# Shaping a nanobody against UPF0215 protein DRJ69_04765

The target is DRJ69_04765, a UPF0215 protein from the TACK group of archaea; the sequence used may be a single domain of it. Its binding site combines loops with a helix bearing acidic side chains.

Target sequence: MAGSATSYRNAHNLAVLSIEGGSLPGGFKVKGSKAALLGVLMRRFRVEDLSWRLVDVDGLDGTEKALELASELAPCDIVMLGGVSYAGFNLIDPVRLTEKLGRPVVVVVEERPDNEAVRAALIKHFEDWEERWRVFEELASRSPIVEVKPREGGPVYVEAVGMPIVEAEAIVKELTKWGRTPEPLRAARLLVKGVSRSLLKKLLSSDR

Starting nanobody: EVQLVESGGGLVQAGGSLRLSCVASGISISNSWMAWYRQPPGNERDWVATISDYRISYADSVKGRFTVSRDNAKNTLYLQMNSLEPEDTATYYCWDSIVLIWGQGTLVTVSS

The two are predicted to dock like this:
């Protein structure tokens, strides 16, 4: 029998920090615009805490803001991301998160990643494309992409750093209650929409 | 600076048992996700078992026969292998999640 811990079995007993990004109505129209980045801490399918930051659209501050959220919402057992691209191509780097936090990072997306298309888009739009591309390249070098088929809906695609991919697959399955989206990400996705709308309303109704 | 050193491999007859050890240095294993993998001759590395503070998991092929454990005081990860079969023949590797490194491996040969 294994070590000293007694909570060996169920993924829902893990403290999961999910991170999701919002967008503003009308898309990202102005260079230097901001978008919300929301962290949600969930255990036993209950939201225990949340916080948010502003990130620069197409900026480079995504990873640092995610680290700030993780520090504020500590402790977590794993980090779950709904992708690596936020607010356009402001990236959250899973390898750097794992290294800085000492916690595994699981990336869950609803469409199979197309890294050739990402590379082409980065080259076209960014002078610093190589630095941004490295985030995708490093993730691909550390993890295969695994298709996880839920009971309903389409599949999701999973990558992981800091844990074996088979564990990430199992955790994603165990945390998916309805549809195809794990509950930590589903909650964060819903909440970040609300946060983003509220930010817009304040900007439009108050010029203070 | 950080090292994982596996030991305990050897030749054993089918039905026998072996206990593998993985001694870590330069890092504490008590907060890591750690795993055993194995590489059969001429094949790719396959996952065997995982242990963390919160979870223990096994590949279907080894469930009920293998037990992963760790001793934090000795900074050592173990794999107890019982009811060994010829298909368990492989080089066994220890893996650590914090620094994303592998050990050097220890060879297990199960004869029929």
């Amino acid at each position: 029998m294994a070590g000293s811990a007694t909570s060996y079995r169920n993924a829902h007993n893990l403290a999961v920090l999910s991170i999701e990004g919002g967008s503003l109505p009308g898309g990202f129209k102005v260079k230097g615009s901001k978008a919300a980045l929301l962290g949600v801490l969930m255990r036993r399918f209950r939201v225990e805490d949340l916080s948010w930051r502003l990130v620069d659209v197409d900026g480079l501050d995504g990873t640092e803001k995610a680290l700030e959220l993780a520090s504020e919402l500590a402790p977590c057992d794993i980090v779950m991301l709904g992708g690596v691209s936020y607010a356009g191509f402001n990236l959250i780097d899973p390898v750097r998160l794992t290294e800085k936090l000492g916690r595994p990072v699981v990336v869950v997306v609803e469409e199979r990643p197309d890294n050739e298309a990402v590379r082409a888009a980065l080259i076209k739009h960014f002078e610093d494309w190589e630095e941004r591309w490295r985030v995708f390249e490093e993730l691909a070098s550390r993890s295969p992409i695994v298709e996880v088929k839920p009971r309903e809906g389409g599949p999701v695609y999973v990558e992981a750093v800091g844990m074996p991919i088979v564990e990430a697959e199992a955790i994603v399955k165990e945390l998916t209650k309805w549809g195809r989206t794990p509950e930590p990400l589903r909650a964060a996705r819903l909440l970040v929409k609300g946060v983003s709308r509220s930010l817009l309303k304040k900007l439009l109704s108050s010029d203070r | 600076e950080v090292q994982l050193v596996e030991s305990g491999g050897g030749l054993v007859q089918a039905g026998g048992s072996l206990r593998l050890s993985c001694v870590a240095s330069g890092i504490s294993i008590s907060n890591s996700w750690m795993a055993w993998y194995r590489q059969p001759p001429g094949n790719e590395r396959d996952w065997v078992a995982t242990i963390s503070d919160y979870r223990i998991s096994y590949a279907d092929s080894v469930k009920g026969r293998f037990t992963v454990s760790r001793d934090n005081a000795k900074n050592t990860l173990y794999l107890q292998m019982n009811s060994l079969e010829p298909e368990d023949t492989a080089t066994y590797y220890c893996w650590d999640s914090i620094v994303l490194i592998w050990g050097q491996g220890t060879l297990v040969t199960v004869s029929s």

Every structure and outcome here is a computed prediction, with no binding measurement behind it. Residues are numbered sequentially along each chain, not by an antibody scheme. Each step edits the reference, the best design so far, and is judged against it.

## CDR1, CDR2 and the acidic helix

Step 1. In CDR2, binder Tyr54 rests against target Leu14 and Asp77 and hydrogen-bonds to the latter. What does Y54W do?

Result: It is predicted to improve binding and becomes the reference. Trp54 keeps target Leu14, leaves Asp77 and reaches Arg9, Ala11 and Ile171. The larger ring probably covers more nonpolar surface.

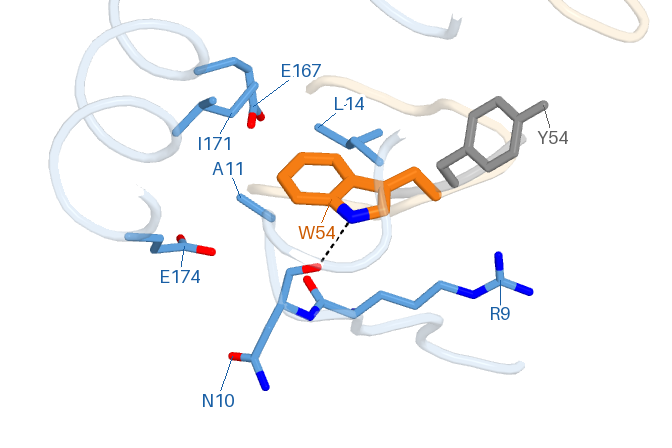
Y54W, with the old side chain gray, the new one orange, and target residues including Arg9, Ala11, Leu14 and Ile171 blue. In every panel, a dashed line is a polar contact in that particular model; some don't hold up in repeat predictions, and the text doesn't count them.

Step 2. Binder Ser57 hydrogen-bonds to target Glu167. How does S57K fare?

Result: The calculation strongly disfavors it and cannot place the binder reliably. Despite its complementary charge, lysine may be too long for a spot that suits a small hydroxyl.

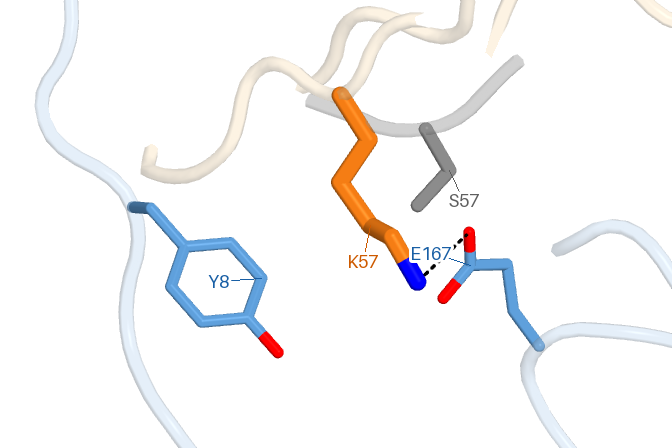
S57K beside target Tyr8 and Glu167.

Step 3. In CDR1, binder Trp33 lies against target Pro104, Met163 and Glu167. What follows from W33F?

Result: By the model, this variant is far less likely to bind. Its position is uncertain, but the smaller ring may fail to span the patch.

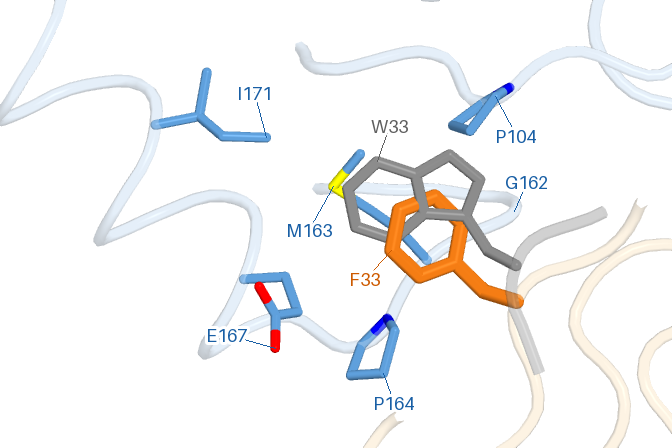
W33F near target Pro104, Met163 and Glu167.

Step 4. What if W33V puts a branched aliphatic side chain at that same patch?

Result: Binding is predicted to be greatly impaired, and no dependable arrangement emerges. Hydrophobic character alone seems insufficient.

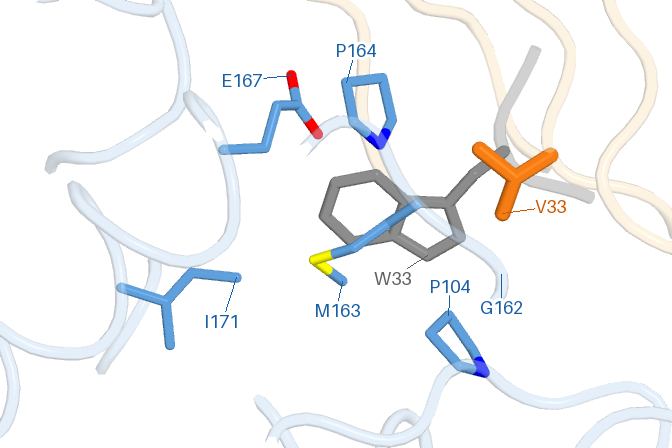
W33V with target Pro104, Met163 and Glu167.

Step 5. Binder Thr50, in CDR2, touches target Pro164 and Glu167. What is the effect of T50M?

Result: The edit is predicted to be very harmful, leaving the complex uncertain. Methionine lacks threonine's compact shape and hydroxyl, either of which may matter beside the glutamate.

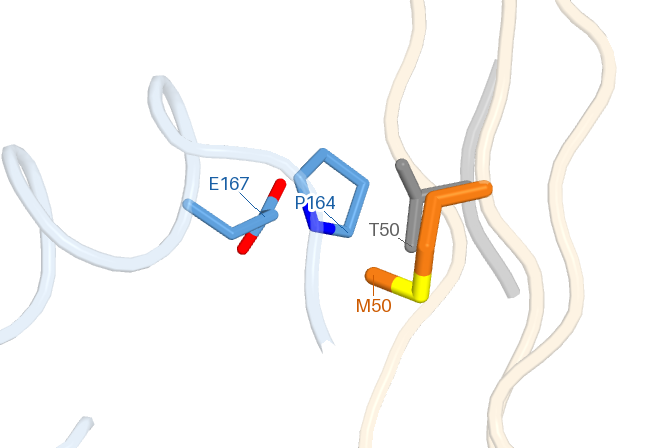
T50M beside target Pro164 and Glu167.

Step 6. How does T50Y, with a hydroxyl on a ring, do against those same neighbors?

Result: It is disfavored, though less severely than methionine, and again lacks a trustworthy placement. A short polar residue probably fits best; the contacts do not explain why the bulkier tyrosine costs less.

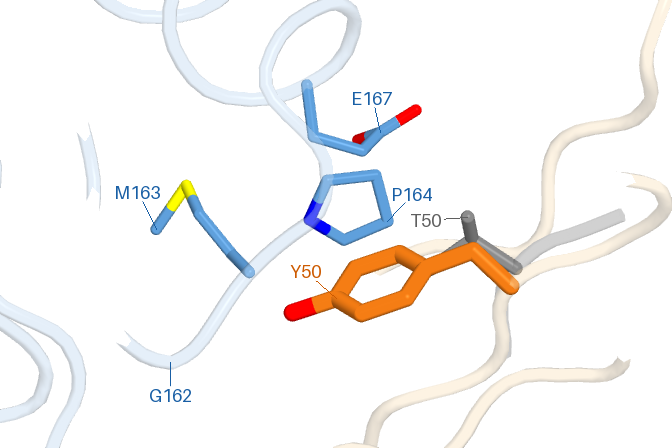
T50Y near target Met163, Pro164 and Glu167.

Step 7. What happens when W33D replaces the binder ring that meets target Pro104, Met163 and Glu167?

Result: The model finds binding much less likely and offers no reliable geometry. Like phenylalanine and valine, aspartate gives up tryptophan's breadth, and it may also repel target Glu167.

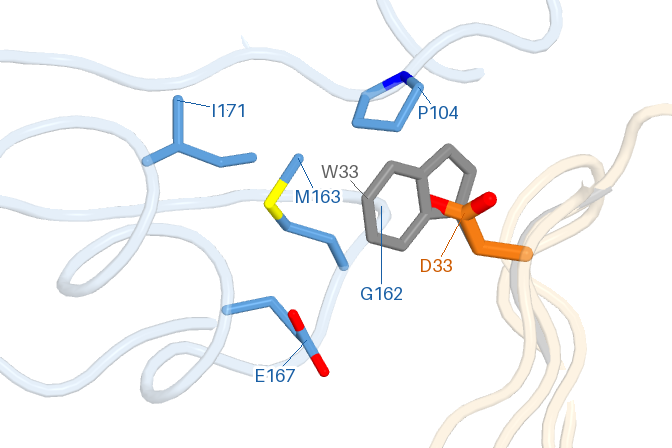
W33D laid onto the reference pose, with target Pro104, Met163 and Glu167.

Step 8. Binder Arg55 contacts target Tyr8 and forms salt bridges with Glu167 and Glu174. What does R55Q do?

Result: It is heavily disfavored by the calculation, with no clear binding mode. Neutral glutamine cannot form salt bridges, a likely reason for the loss.

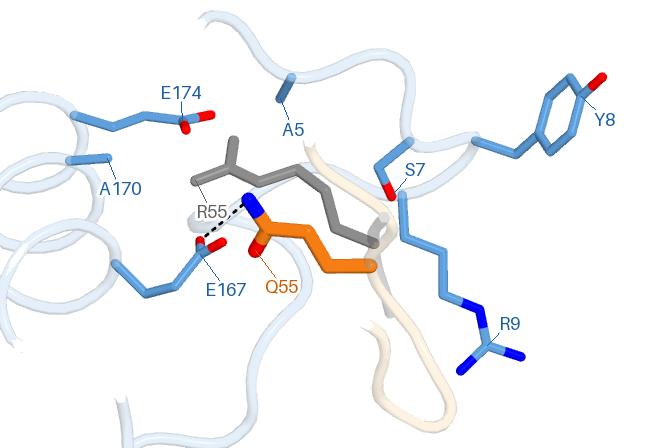
R55Q near target Tyr8, Glu167 and Glu174.

## The tip of CDR2

Step 9. Binder Asp53 has no consistent contact with the target. How does D53I fare?

Result: It is predicted to improve binding greatly and joins Y54W in the reference. Ile53 settles against target Leu14 and Asp77, and the binder shifts. Its Trp54 gains target Glu167 and Ala170, and its Tyr37 meets target Pro164, while its Arg55 loses the salt bridge to target Glu174. Isoleucine plausibly adds nonpolar contact and removes repulsion between two aspartates.

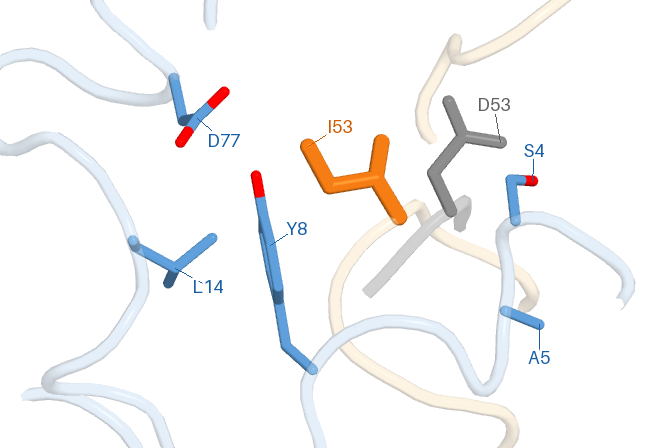
D53I with target Tyr8, Leu14 and Asp77.

Step 10. Binder Trp54 now sits among target Arg9, Ala11, Leu14, Glu167, Ala170 and Ile171. What comes of W54H?

Result: The edit is predicted to impair binding severely, and the binder's placement becomes doubtful. Histidine is probably too small and polar to fill this space.

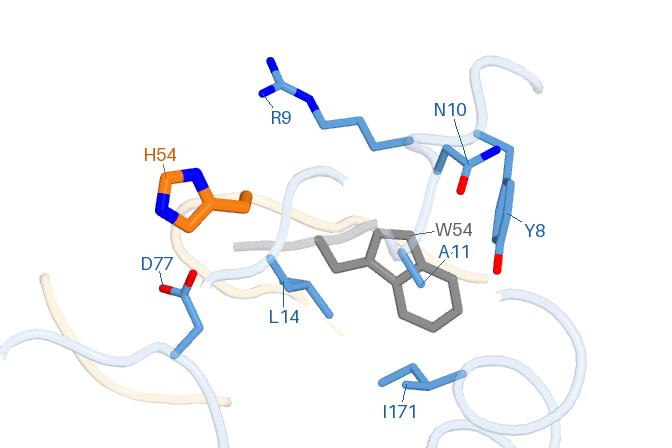
W54H among target Arg9, Ala11, Leu14 and Ile171.

Step 11. Binder Arg55 retains its salt bridge to target Glu167. What does R55N change?

Result: The variant is far less likely to bind, by the model, and has no settled orientation. Both neutral amides fare badly here, suggesting that arginine's charge, its reach or both matter.

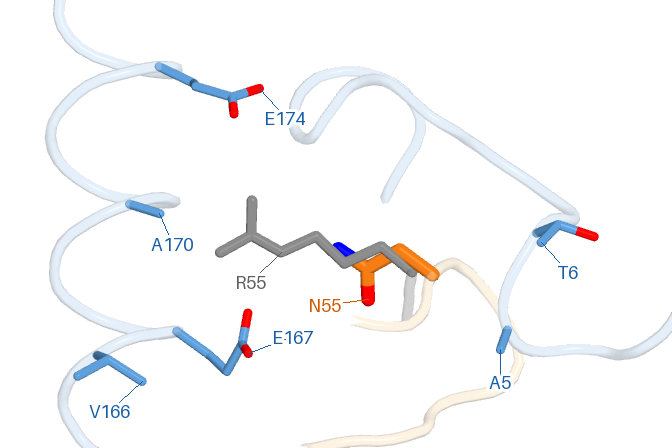
R55N laid onto the reference pose, near target Glu167 and Glu174.

## CDR3 and CDR2 across the site

Step 12. In CDR3, binder Leu100 touches target Thr98, Glu99, Arg142 and Val161, and its backbone hydrogen-bonds to Arg142. How does L100Y compare?

Result: It is predicted to be harmless but no help, so the reference stands. Tyr100 contacts only target Arg142, and binder Tyr37 leaves target Pro164. The lost contacts appear dispensable.

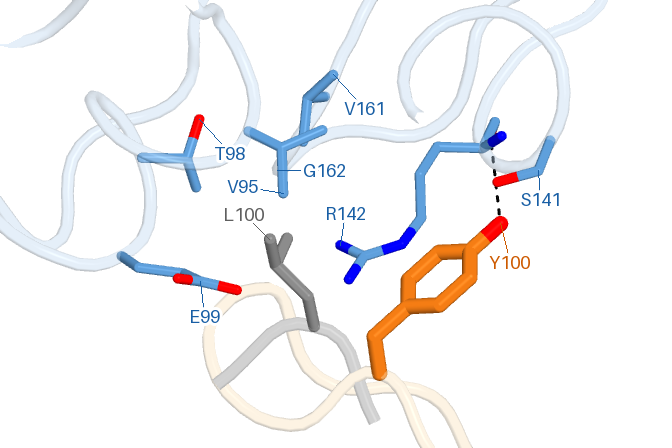
L100Y near target Thr98, Glu99, Arg142 and Val161.

Step 13. What does W54T do in the space binder Trp54 occupies between target Leu14 and the acidic helix?

Result: The calculation strongly disfavors it and yields no convincing complex. As with histidine, a smaller side chain probably cannot bridge loop and helix.

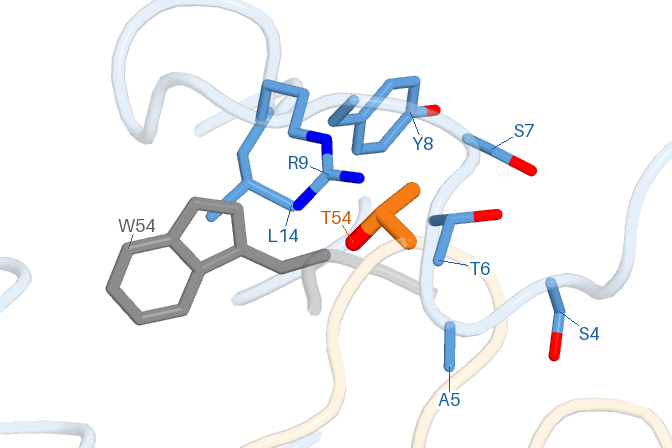
W54T laid onto the reference pose, with target Tyr8, Arg9 and Leu14.

Step 14. What if L100F replaces the binder leucine beside target Thr98, Glu99, Arg142 and Val161?

Result: Predicted binding is essentially unchanged, and the edit is not kept. Phe100 retains target Arg142 and Val161, while binder Tyr37 again loses target Pro164. A ring seems to offer no advantage here.

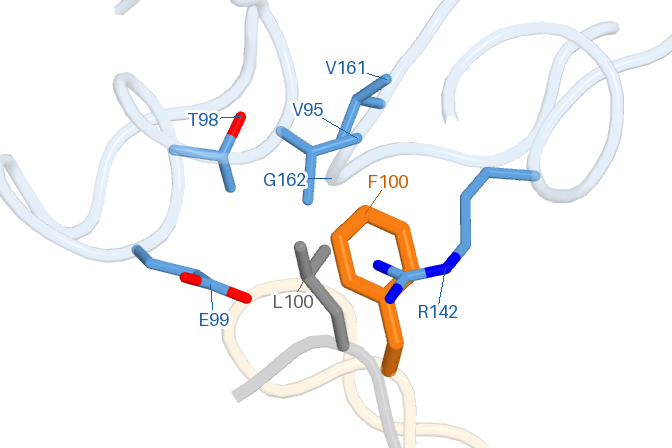
L100F beside target Thr98, Arg142 and Val161.

Step 15. How does L100N, bringing a small amide to those same neighbors, fare?

Result: It is predicted to be helpful and enters the reference. Asn100 touches only target Arg142, and the binder shifts. Its Ser97 gains a hydrogen bond to the target Gly162 backbone and contact with Met163, and its Ile98 reaches target Thr98. Binder Tyr37 and Trp95 lose target Pro164 and Gly162, respectively. The benefit may come from a reseating of CDR3 that the hydrophobic residues do not produce.

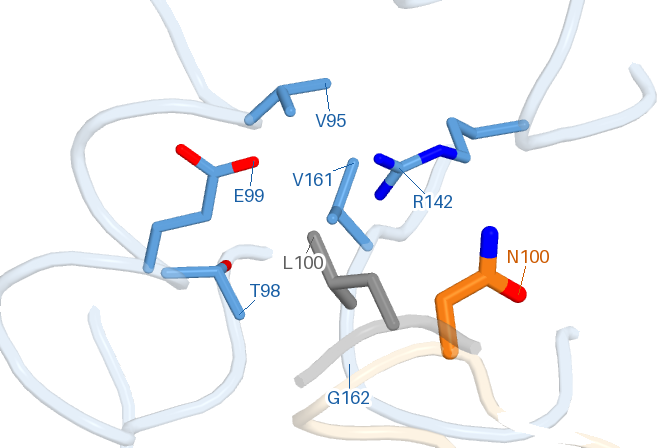
L100N with target Thr98, Arg142 and Gly162.

Step 16. Binder Ser97 nestles against target Gly162 and Met163, hydrogen-bonding to the backbone of each. What follows from S97Q?

Result: A large impairment of binding is predicted. Gln97 touches target Gly162, Met163 and Pro164 but keeps only the Met163 hydrogen bond. Binder Trp95 loses target Met163 and Pro164, and binder Thr50 loses a hydrogen bond to target Glu167. The longer side chain seems to displace its neighbors.

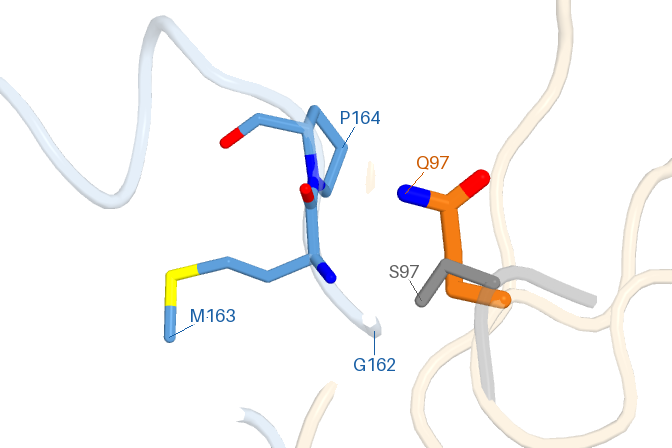
S97Q against target Gly162, Met163 and Pro164.

Step 17. Binder Tyr58, in CDR2, makes no lasting target contact. What is the effect of Y58F?

Result: The calculation rates it about even, and the reference keeps tyrosine. Phe58 also lacks a steady partner, although binder Ile56 gains contact with target Thr6. The hydroxyl appears unimportant to the interface.

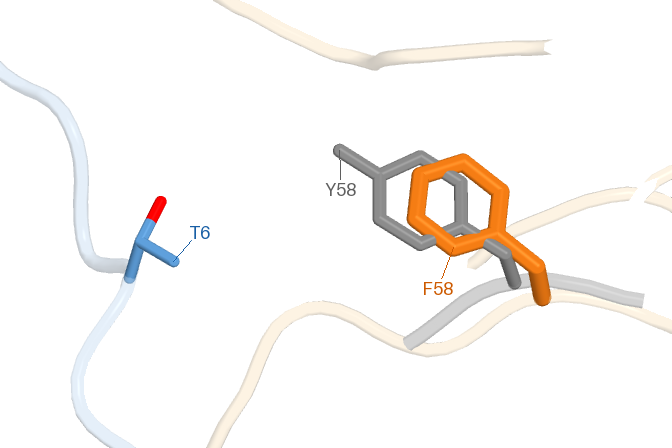
Y58F with target Thr6.

Step 18. Binder Ile53 leans on target Leu14 and Asp77. What does I53T do?

Result: It is predicted to be harmful and is dropped. Thr53 has no consistent target contact. Binder Trp54 loses target Glu167, Ala170 and a hydrogen bond to the Arg9 backbone, while binder Arg55 bonds to that backbone and regains target Glu174. This partly reverses step 9, suggesting that isoleucine's nonpolar bulk matters beyond removing a charge.

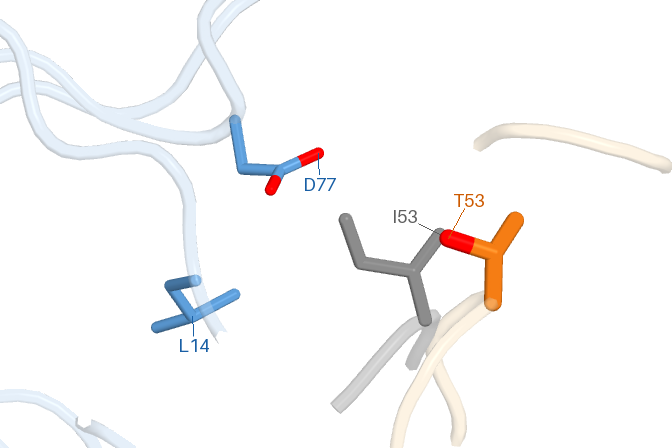
I53T beside target Leu14 and Asp77.

## The whole interface

The best design carries D53I/Y54W/L100N. By the model, it is far more likely to bind than the start, and its interface is predicted with confidence.

Final sequence: EVQLVESGGGLVQAGGSLRLSCVASGISISNSWMAWYRQPPGNERDWVATISIWRISYADSVKGRFTVSRDNAKNTLYLQMNSLEPEDTATYYCWDSIVNIWGQGTLVTVSS

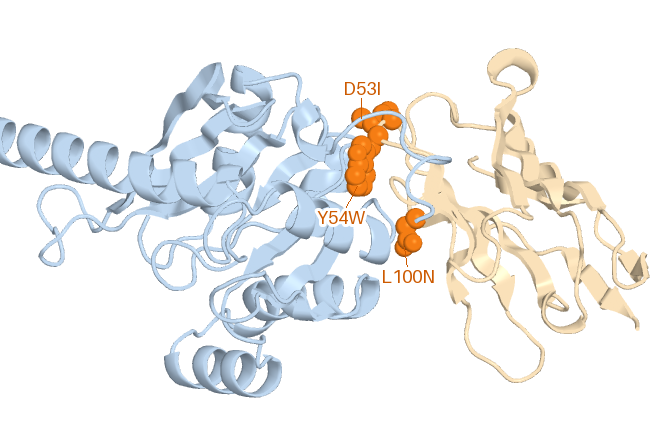
The final complex, with the target pale blue, the binder pale orange and the side chains that differ from the start as orange spheres.

The predictions favor broad tryptophan rings at binder positions 33 and 54, the first over target Pro104 and Met163, the second between target Leu14 and the acidic helix, with nonpolar Ile53 alongside. Around target Glu167, they favor the binder's compact Thr50 and Ser57 and its positively charged Arg55.

In CDR3, they favor small Ser97 against the target backbone and asparagine at position 100, where rings are merely tolerated. Binder Trp47, Trp95 and Ile98 also line the interface, though no step tests them.

The edits to avoid, by these predictions, shrink binder Trp33 or Trp54, enlarge Thr50, Ser57 or Ser97, neutralize Arg55, or put an acidic or small polar residue at position 53.